Scientist: What is the target?

Colleague: A Roadblock/LAMTOR2 domain-containing protein from Nocardia, possibly just one domain of it. The site spans acid-rich helical surface, neighbouring strands and a loop. All structures and binding outcomes here are computational estimates, not measurements.

Scientist: The target sequence is MVAWRETASDLAQSDLDGLLDEALTVAEQRLTEHGQLVPFGLVVDRKGTTQLITAEAAGATQSLALGTAAIGAMRSRIRAAALVVDVRLPDTGGDGVEVFLEHAEGIALTVLEPYRLEGENLSVSPLEASTAQRRIWR

The starting binder, a nanobody numbered sequentially, is QVQLQESGGGLVQAGGSLRLSCAASGNISSIHFRGWYRQAPGKEREFVAGIRGDITSYADSVKGRFTISRDNAKNTVYLQMNSLKPEDTAVYYCAAYLFFGSDAYWGQGTQVTVSS

Modelled complex:
């Protein structure tokens, strides 16, 4: 859904584009180097600097909860955040990189990058984006 | 907005080669994924090849014969098509997908005809 771009500030659009690109780049590197994607977060501080946040727990649901809590504790010092997990796609039997993104201006999005990994050979498909519920800036 | 301009199509004998080009202009920084799709008469448009950064993806029917590449200085992606077959005959479309967009931007298409 692209409606959020019509009302979002230039800064928010730039922050979210850059954050998504960085999240996918890190995820793709981990998949090609390690064959798996351990959950992680990224934040953009008030100066515009991106920082990696460790969000590893026993499973994807717990990792997302841990990451959300950790990022929430930083909310006054950051202006955008992402949480990244590996997901199974039951409709196709394939896999995807799922990125939740939120901006302090009140924008929340979920993005899916379908992928196939055959050995070290990664291929990806175009992103599928949708709106999401806010988790950090409520 | 993103504008895409294809070039390089034409008529070629089976076994021959062609290189398609797709130059992009406009809001280039929002593009996450660029690719080539094709549509033969009476068939649905199908994926051929795509590129994101250094990650390339190919339809099974073209693996080993087609190569996608990019030149970021020219904002252009290329499709090198080798060992062409009559079944590769189609209109080839360049597509660009934005990071958060659900729909692609499309070029106008370029005809590739492979004669036996």
């Amino acid at each position: 859904m692209v409606a959020w771009r019509e009302t979002a500030s230039d800064l928010a659009q730039s922050d979210l584009d850059g954050l998504l690109d960085e999240a996918l780049t890190v995820a793709e590197q981990r998949l090609t180097e390690h064959g798996q994607l351990v959950p992680f977060g990224l934040v953009v501080d008030r100066k515009g600097t991106t920082q990696l946040i460790t969000a590893e727990a026993a499973g994807a649901t717990q990792s997302l909860a841990l990451g959300t809590a950790a990022i929430g504790a930083m909310r006054s010092r950051i202006r955008a955040a992402a949480l990244v997990v590996d997901v199974r796609l039951p409709d196709t039997g394939g896999d995807g990189v799922e990125v939740f993104l939120e901006h302090a201006e009140g924008i929340a999005l979920t993005v899916l990058e379908p992928y196939r990994l055959e050995g070290e050979n990664l291929s990806v498909s175009p992103l599928e984006a949708s709106t999401a519920q806010r988790r950090i800036w409520r | 907005q993103v504008q895409l301009q294809e070039s390089g199509g034409g008529l070629v004998q089976a076994g021959g080669s062609l290189r398609l080009s797709c130059a992009a202009s406009g809001n280039i920084s929002s593009i996450h994924f660029r690719g080539w799709y094709r549509q033969a008469p009476g068939k649905e448009r199908e994926f051929v090849a795509g590129i994101r950064g250094d990650i390339t993806s190919y339809a099974d029917s073209v693996k080993g014969r087609f190569t996608i590449s990019r030149d970021n200085a020219k904002n252009t992606v290329y499709l090198q098509m080798n060992s062409l077959k009559p079944e590769d005959t189609a209109v080839y479309y360049c597509a660009a997908y934005l990071f958060f967009g659900s729909d692609a931007y499309w070029g106008q298409g370029t005809q590739v005809t492979v004669s036996s």

How do we compare designs?

Colleague: Each makes substitutions in the template, the best binder so far, and is judged against it.

Scientist: Take serine 30 to valine, tyrosine 97 to methionine and phenylalanine 99 to tyrosine. Ser30 grazes target Asp17, Tyr97 rests on Pro126, and Phe99 lies against Asp17, Leu20 and Asp21.

Colleague: The predicted effect is negative. Val30 has no stable partner, Met97 keeps Pro126, and Tyr99 loses Asp17 but hydrogen-bonds to Asp21. No single substitution can be blamed.

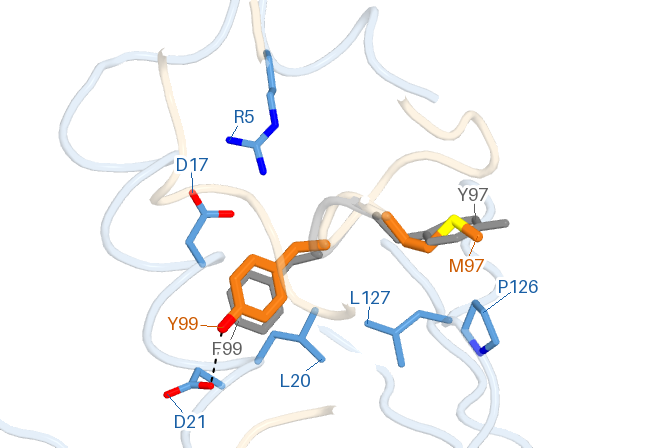
Phenylalanine 99 to tyrosine and tyrosine 97 to methionine near target Asp21 and Pro126, with old side chains gray, new ones orange and target residues blue. Throughout, dashed lines are the polar contacts of just the one model drawn; the text follows the consensus of the predictions, so the two can differ.

Scientist: What about histidine 32 to threonine? This CDR1 residue touches target Pro126 and Leu127.

Colleague: The modelled interaction gets weaker. Thr32 reaches only Leu127, probably covering less of the loop than the ring does.

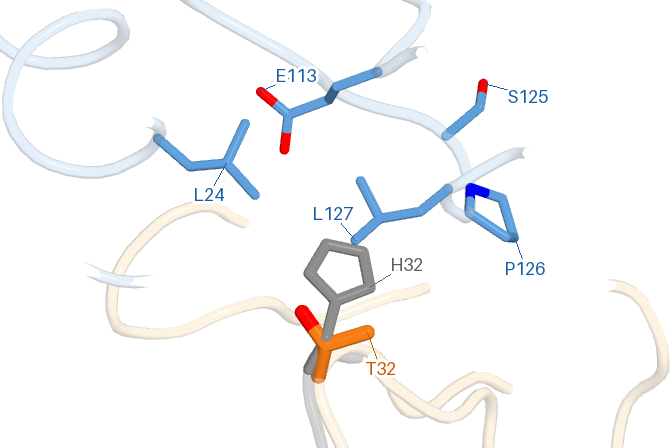
Histidine 32 to threonine beside target Pro126 and Leu127.

Scientist: And serine 57 to glycine, phenylalanine 99 to threonine and serine 102 to threonine? Ser57 touches target Ser123 and hydrogen-bonds to Val124's backbone, Phe99 meets the helix, and Ser102 has no lasting contact.

Colleague: That design is predicted to bind much worse, and cannot be placed reliably. Trimming two contacting side chains together may remove too much support.

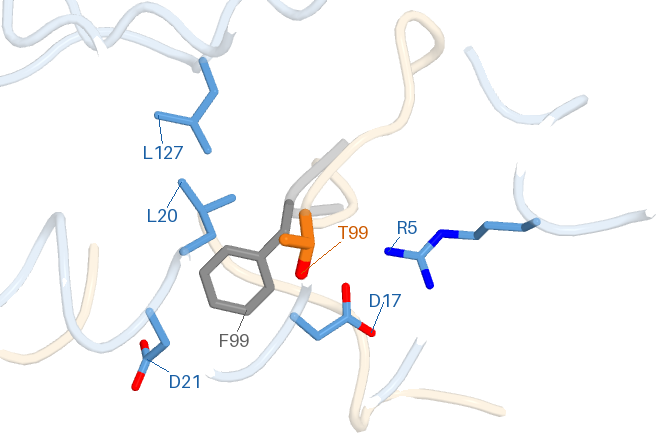
Phenylalanine 99 to threonine near target Asp17, Leu20 and Asp21.

Scientist: Consider histidine 32 to valine, threonine 56 to asparagine and serine 57 to phenylalanine. His32 and Ser57 hold the target's loop and strand, while Thr56 brushes Leu122 and Ser123.

Colleague: The predicted effect is negative. The binder sits differently, with Phe57 against target Asp91 and Thr92, Val32 skimming Ser130, and Asn56 free. Perhaps the ring cannot fit where serine sits.

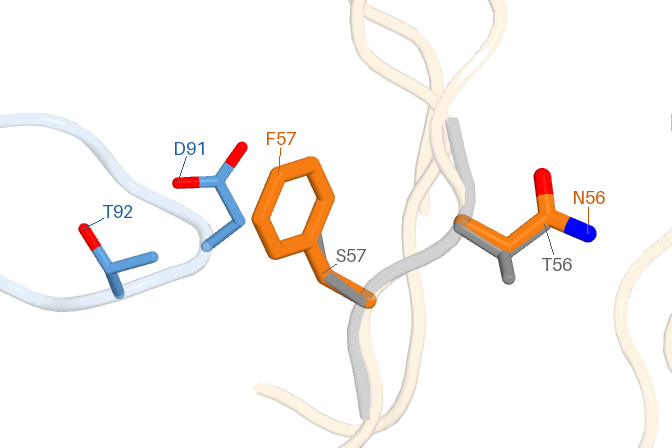
Serine 57 to phenylalanine and threonine 56 to asparagine, with target Asp91 and Thr92 and the old binder overlaid on the new pose.

Scientist: What does phenylalanine 100 to tyrosine do? This CDR3 ring nestles among target Trp4, Leu16, Asp17, Leu20, Leu101, Leu109 and Val111.

Colleague: The modelled interaction gets far weaker. Tyr100 hydrogen-bonds to Leu16's backbone and touches Arg5, but loses Leu101 and Asp17. This largely hydrophobic pocket seems to accommodate a hydroxyl poorly, even one with a partner.

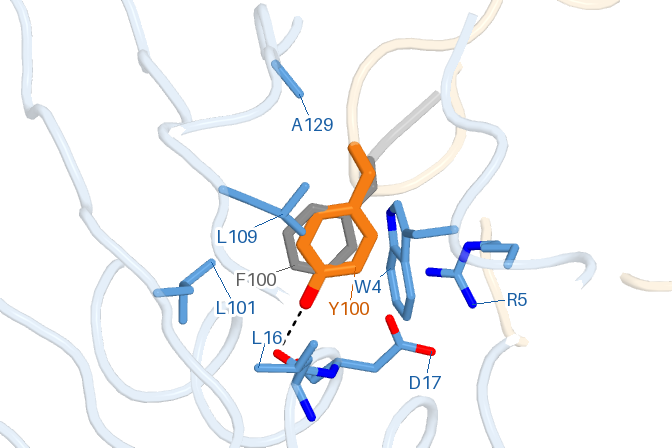
Phenylalanine 100 to tyrosine among target Trp4, Leu16, Leu101 and Leu109.

Scientist: How about phenylalanine 33 to lysine? The ring covers target Val124, Ser125 and Pro126.

Colleague: It is predicted to bind far worse. Lys33 only hydrogen-bonds to Val124's backbone. Binder Arg52 also loses its salt bridge to Glu113, and binder Ile55 and Ser57 let go of Val124, suggesting that the ring supports its neighbours.

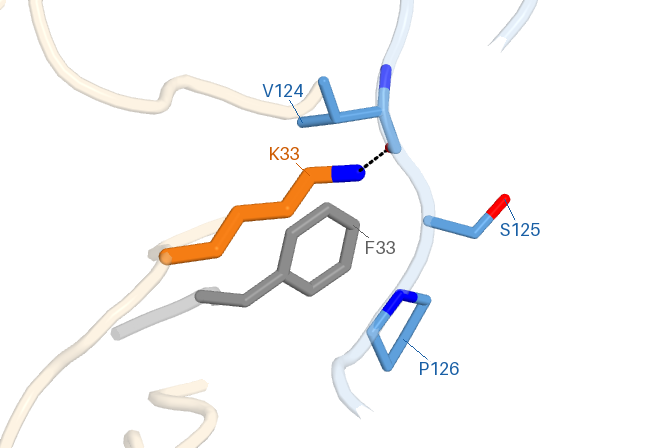
Phenylalanine 33 to lysine beside target Val124, Ser125 and Pro126.

Scientist: Take phenylalanine 99 to lysine, phenylalanine 100 to asparagine and glycine 101 to aspartate. The rings occupy the target's helix face and pocket, and Gly101 grazes Val2 and Leu127.

Colleague: The predicted effect is strongly negative. Lys99 forms a salt bridge with Asp21, Asn100 hydrogen-bonds to Trp4, Leu16 and Asp17, and Asp101 touches Val2. These polar bonds probably cannot repay the lost hydrophobic burial, though the substitutions are not separated.

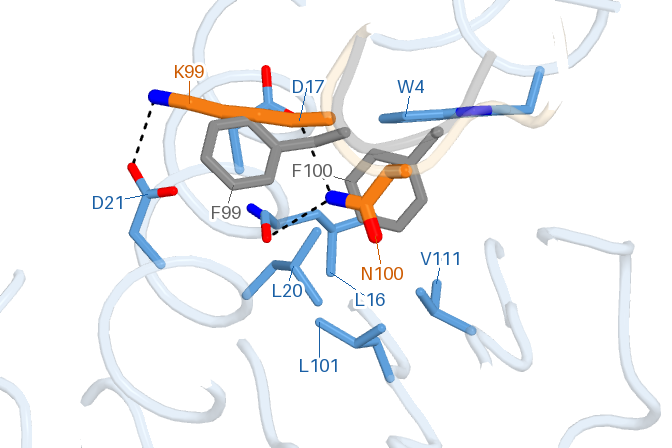
Phenylalanine 100 to asparagine and phenylalanine 99 to lysine near target Trp4, Leu16 and Asp21.

Scientist: And phenylalanine 33 to tyrosine, isoleucine 55 to leucine and glycine 101 to tyrosine? Phe33 covers the target loop, Ile55 meets Glu28 and Leu122 through Val124, and Gly101 makes only glancing contact.

Colleague: Predicted binding is about the same, so the template stays. Tyr33 keeps the ring contacts and hydrogen-bonds to Val124's backbone, Leu55 loses Ser123, and Tyr101 lies against Val2 and Arg5. Small gains and losses may cancel.

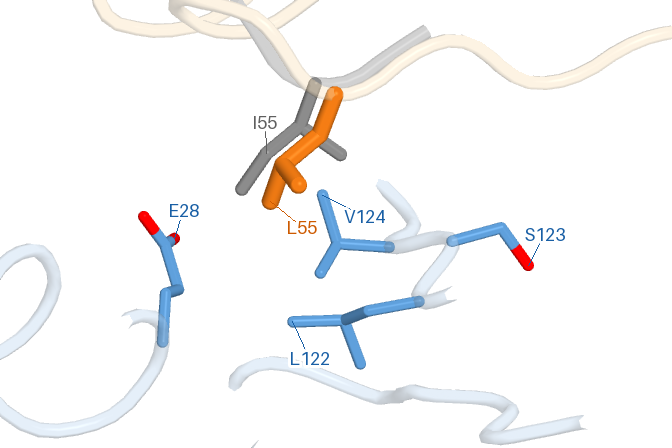
Isoleucine 55 to leucine beside target Glu28, Leu122, Ser123 and Val124.

Scientist: What about phenylalanine 33 to tyrosine, tyrosine 97 to phenylalanine and phenylalanine 99 to tyrosine? The first two touch target Pro126, the last the helix around Leu20.

Colleague: The predicted effect is neutral, and none is kept. Tyr33 and Tyr99 hydrogen-bond to Val124 and Asp21 respectively, while Phe97 stays on Pro126. Unlike the pocket, these positions appear to tolerate either ring.

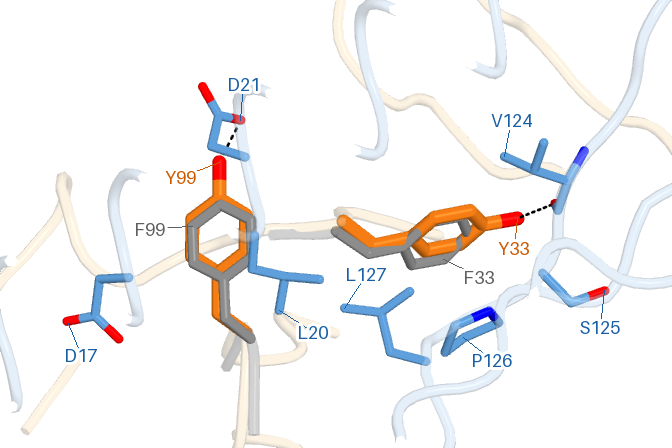
Phenylalanine 99 to tyrosine and phenylalanine 33 to tyrosine near target Asp21, Val124 and Pro126.

Scientist: Consider serine 30 to arginine, threonine 56 to serine and tyrosine 97 to phenylalanine. Ser30 skims target Asp17, Thr56 brushes Leu122 and Ser123, and Tyr97 rests on Pro126.

Colleague: The modelled interaction gets stronger, and this becomes the template. Arg30 forms a salt bridge with Asp17 and a hydrogen bond with Gln13, although it lies against the like-charged target Arg5. Binder His32 gains a hydrogen bond to Glu113. Ser56 and Phe97 preserve the old contacts, so arginine is the likeliest contributor, but it is not tested alone.

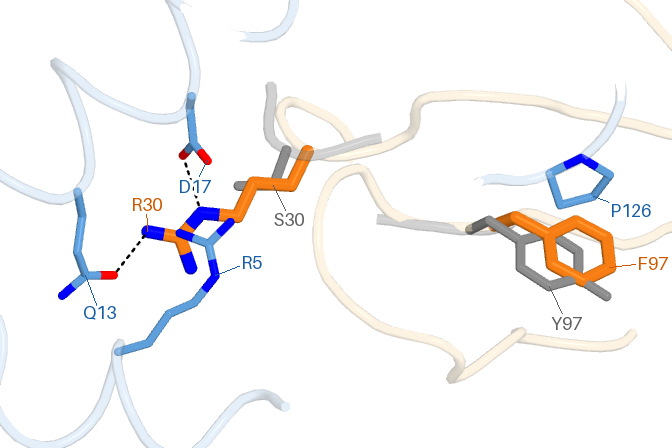
Serine 30 to arginine and tyrosine 97 to phenylalanine with target Arg5, Gln13, Asp17 and Pro126.

Scientist: What does arginine 52 to tryptophan do? This CDR2 arginine forms salt bridges with target Asp21, Glu28 and Glu113, hydrogen-bonds to Thr25, and touches Leu24 and Val124.

Colleague: The design is predicted to bind much worse, with no trustworthy placement. A bulky, neutral ring presumably cannot satisfy that acidic cluster.

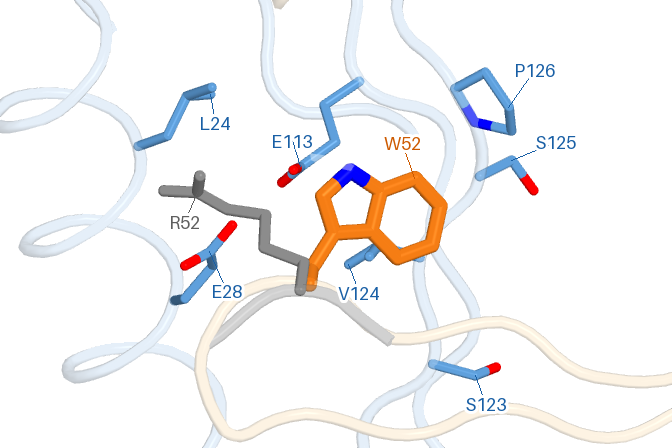
Arginine 52 to tryptophan, overlaid on the template's pose, near target Glu28 and Glu113.

Scientist: And arginine 52 to lysine, among those same acids?

Colleague: The predicted effect is negative. Lys52 keeps Glu28, Glu113 and Val124 but loses Asp21, Leu24 and Thr25, and binder His32 loses its bond to Glu113. Lysine's compact charged tip probably cannot span as many partners as arginine's broad guanidinium group.

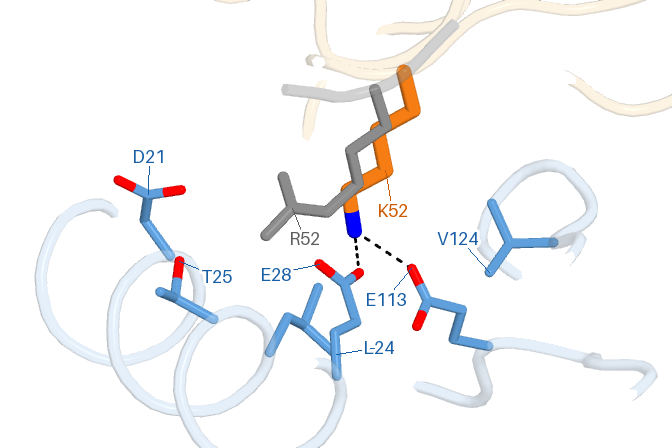
Arginine 52 to lysine among target Asp21, Thr25, Glu28 and Glu113.

Scientist: How about arginine 52 to asparagine at that cluster?

Colleague: The modelled interaction gets much weaker, and the binder's position becomes uncertain. Asparagine likely lacks both the reach and the charge.

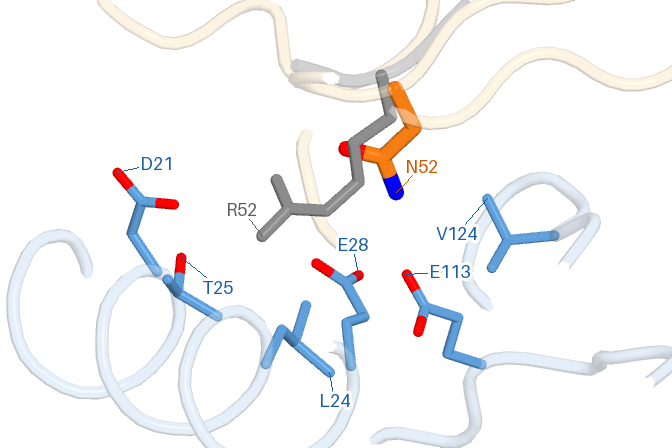
Arginine 52 to asparagine, overlaid on the template's pose, near target Asp21, Glu28 and Glu113.

Scientist: And arginine 52 to glutamine, facing the same partners?

Colleague: It too is predicted to bind far worse, without a dependable pose. Only lysine among these replacements retains one, which suggests positive charge matters more than length or hydrogen bonding alone.

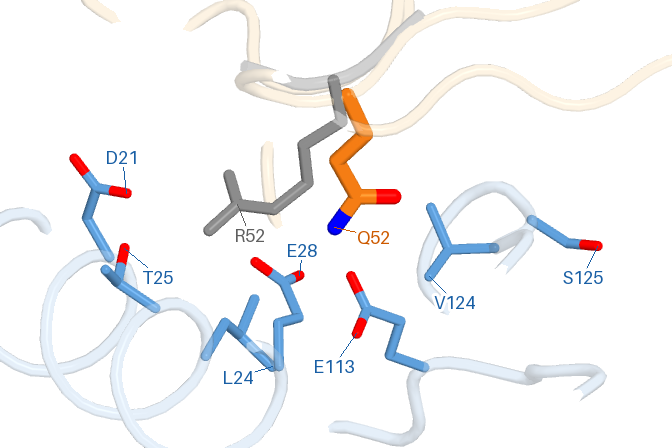
Arginine 52 to glutamine, overlaid on the template's pose, near target Asp21, Glu28 and Glu113.

Scientist: Take glycine 53 to lysine. Gly53 has no lasting contact with the target.

Colleague: The predicted effect is positive, and Lys53 joins the template. It forms a salt bridge with target Asp21 and hydrogen-bonds to Thr25. This lone substitution earns the credit, probably by adding charge beside the acidic helix without sacrificing an existing contact.

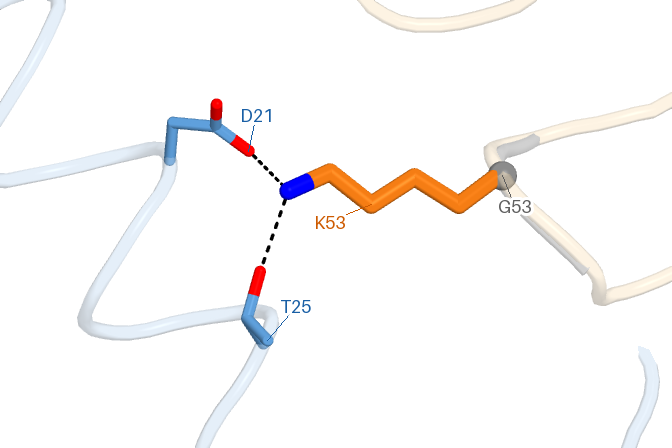
Glycine 53 to lysine beside target Asp21 and Thr25.

Scientist: What about serine 56 to threonine, phenylalanine 97 to tyrosine and serine 102 to asparagine? Ser56 brushes the target strand, Phe97 touches Pro126, and Ser102 now hydrogen-bonds to Met1's backbone.

Colleague: The modelled interaction hardly changes, so the template stands. Asn102 bonds to Ala129's backbone instead, and binder His32 loses its bond to Glu113. Thr56 and Tyr97 restore the starting residues with the same contacts, consistent with Arg30 driving the earlier gain.

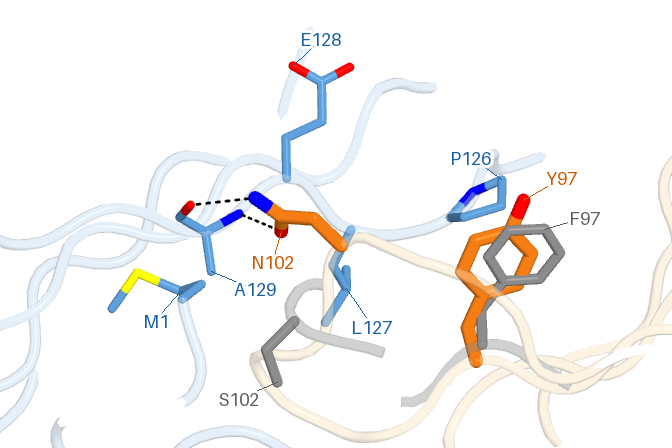
Serine 102 to asparagine and phenylalanine 97 to tyrosine near target Met1, Pro126 and Ala129, with the old binder overlaid on the new pose.

Scientist: And serine 56 to glutamate, serine 57 to threonine and aspartate 103 to phenylalanine? Ser56 grazes target Leu122 and Ser123, Ser57 holds Ser123 and Val124, and Asp103 has no steady partner.

Colleague: Predicted binding stays level, and these are not kept. Glu56 remains peripheral, and Thr57 preserves the bond to Val124's backbone, probably through its hydroxyl. Phe103 touches target Val2, while binder Lys63 loses a salt bridge to Glu118.

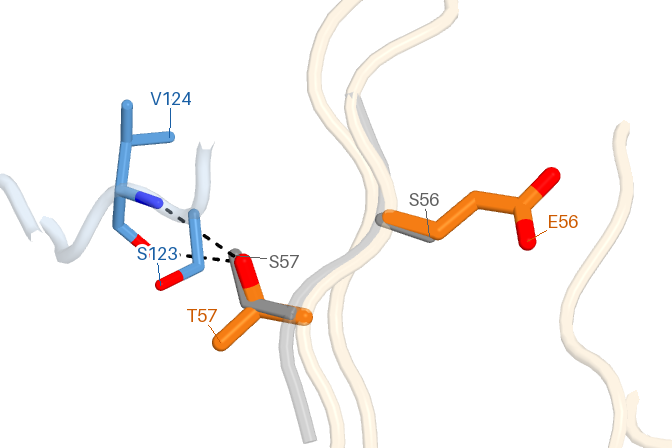
Serine 57 to threonine and serine 56 to glutamate beside target Ser123 and Val124.

Scientist: Consider arginine 30 to proline, serine 56 to threonine and phenylalanine 97 to leucine. Arg30 engages target Arg5, Gln13 and Asp17, Ser56 skims the strand, and Phe97 meets Pro126.

Colleague: The predicted effect is strongly negative. Pro30 merely brushes Asp17, while Thr56 and Leu97 keep their partners. Binder His32 loses its bond to Glu113, and binder Phe33 leaves Val124. Losing arginine and constraining CDR1 could explain this, although removing the ring at 97 may contribute.

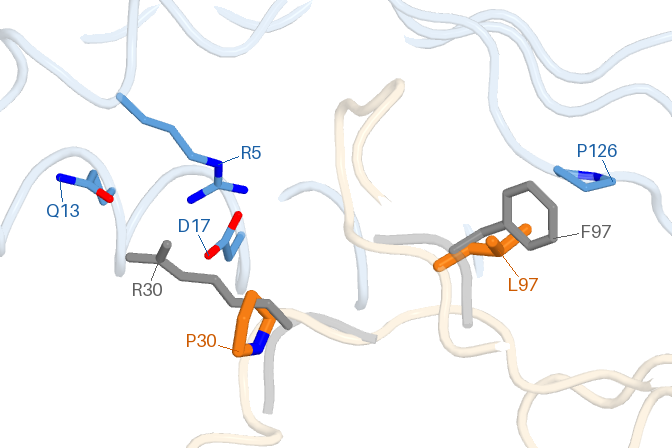
Arginine 30 to proline and phenylalanine 97 to leucine with target Arg5, Gln13, Asp17 and Pro126.

Scientist: Which design is best overall?

Colleague: The template carrying Arg30, Lys53, Ser56 and Phe97. It is predicted to bind better than the start, with a confidently modelled interface. Its sequence is QVQLQESGGGLVQAGGSLRLSCAASGNISRIHFRGWYRQAPGKEREFVAGIRKDISSYADSVKGRFTISRDNAKNTVYLQMNSLKPEDTAVYYCAAFLFFGSDAYWGQGTQVTVSS

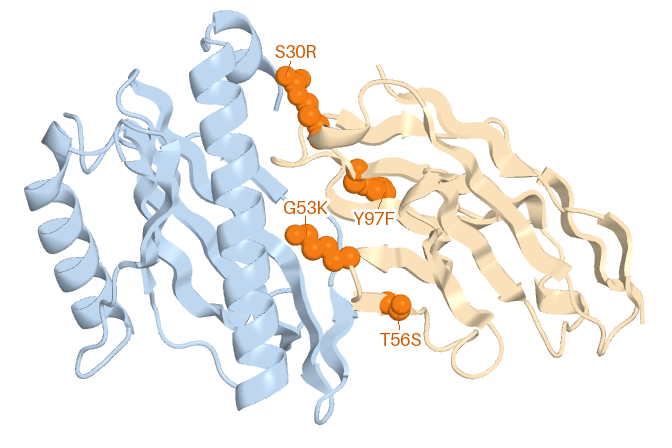
The final complex, with the target pale blue, the binder pale orange and side chains that differ from the start as orange spheres.

Scientist: What does this target want from a binder?

Colleague: The predictions favor positive charge facing its acids: arginine at 52 between target Asp21, Glu28 and Glu113, lysine at 53 beside Asp21, and probably arginine at 30 beside Asp17. They also favor phenylalanine at 100 in the hydrophobic pocket, histidine at 32, and phenylalanine or tyrosine at 33, 97 and 99. Along the target strand, an aliphatic residue at 55 and a small hydroxyl side chain at 57 appear suitable, while 56 seems permissive.

They argue against replacing Arg52, putting polar groups in the pocket, or trading the rings at 32 and 33 for threonine and lysine respectively. An extra hydrogen bond seems a poor exchange for a well-buried ring.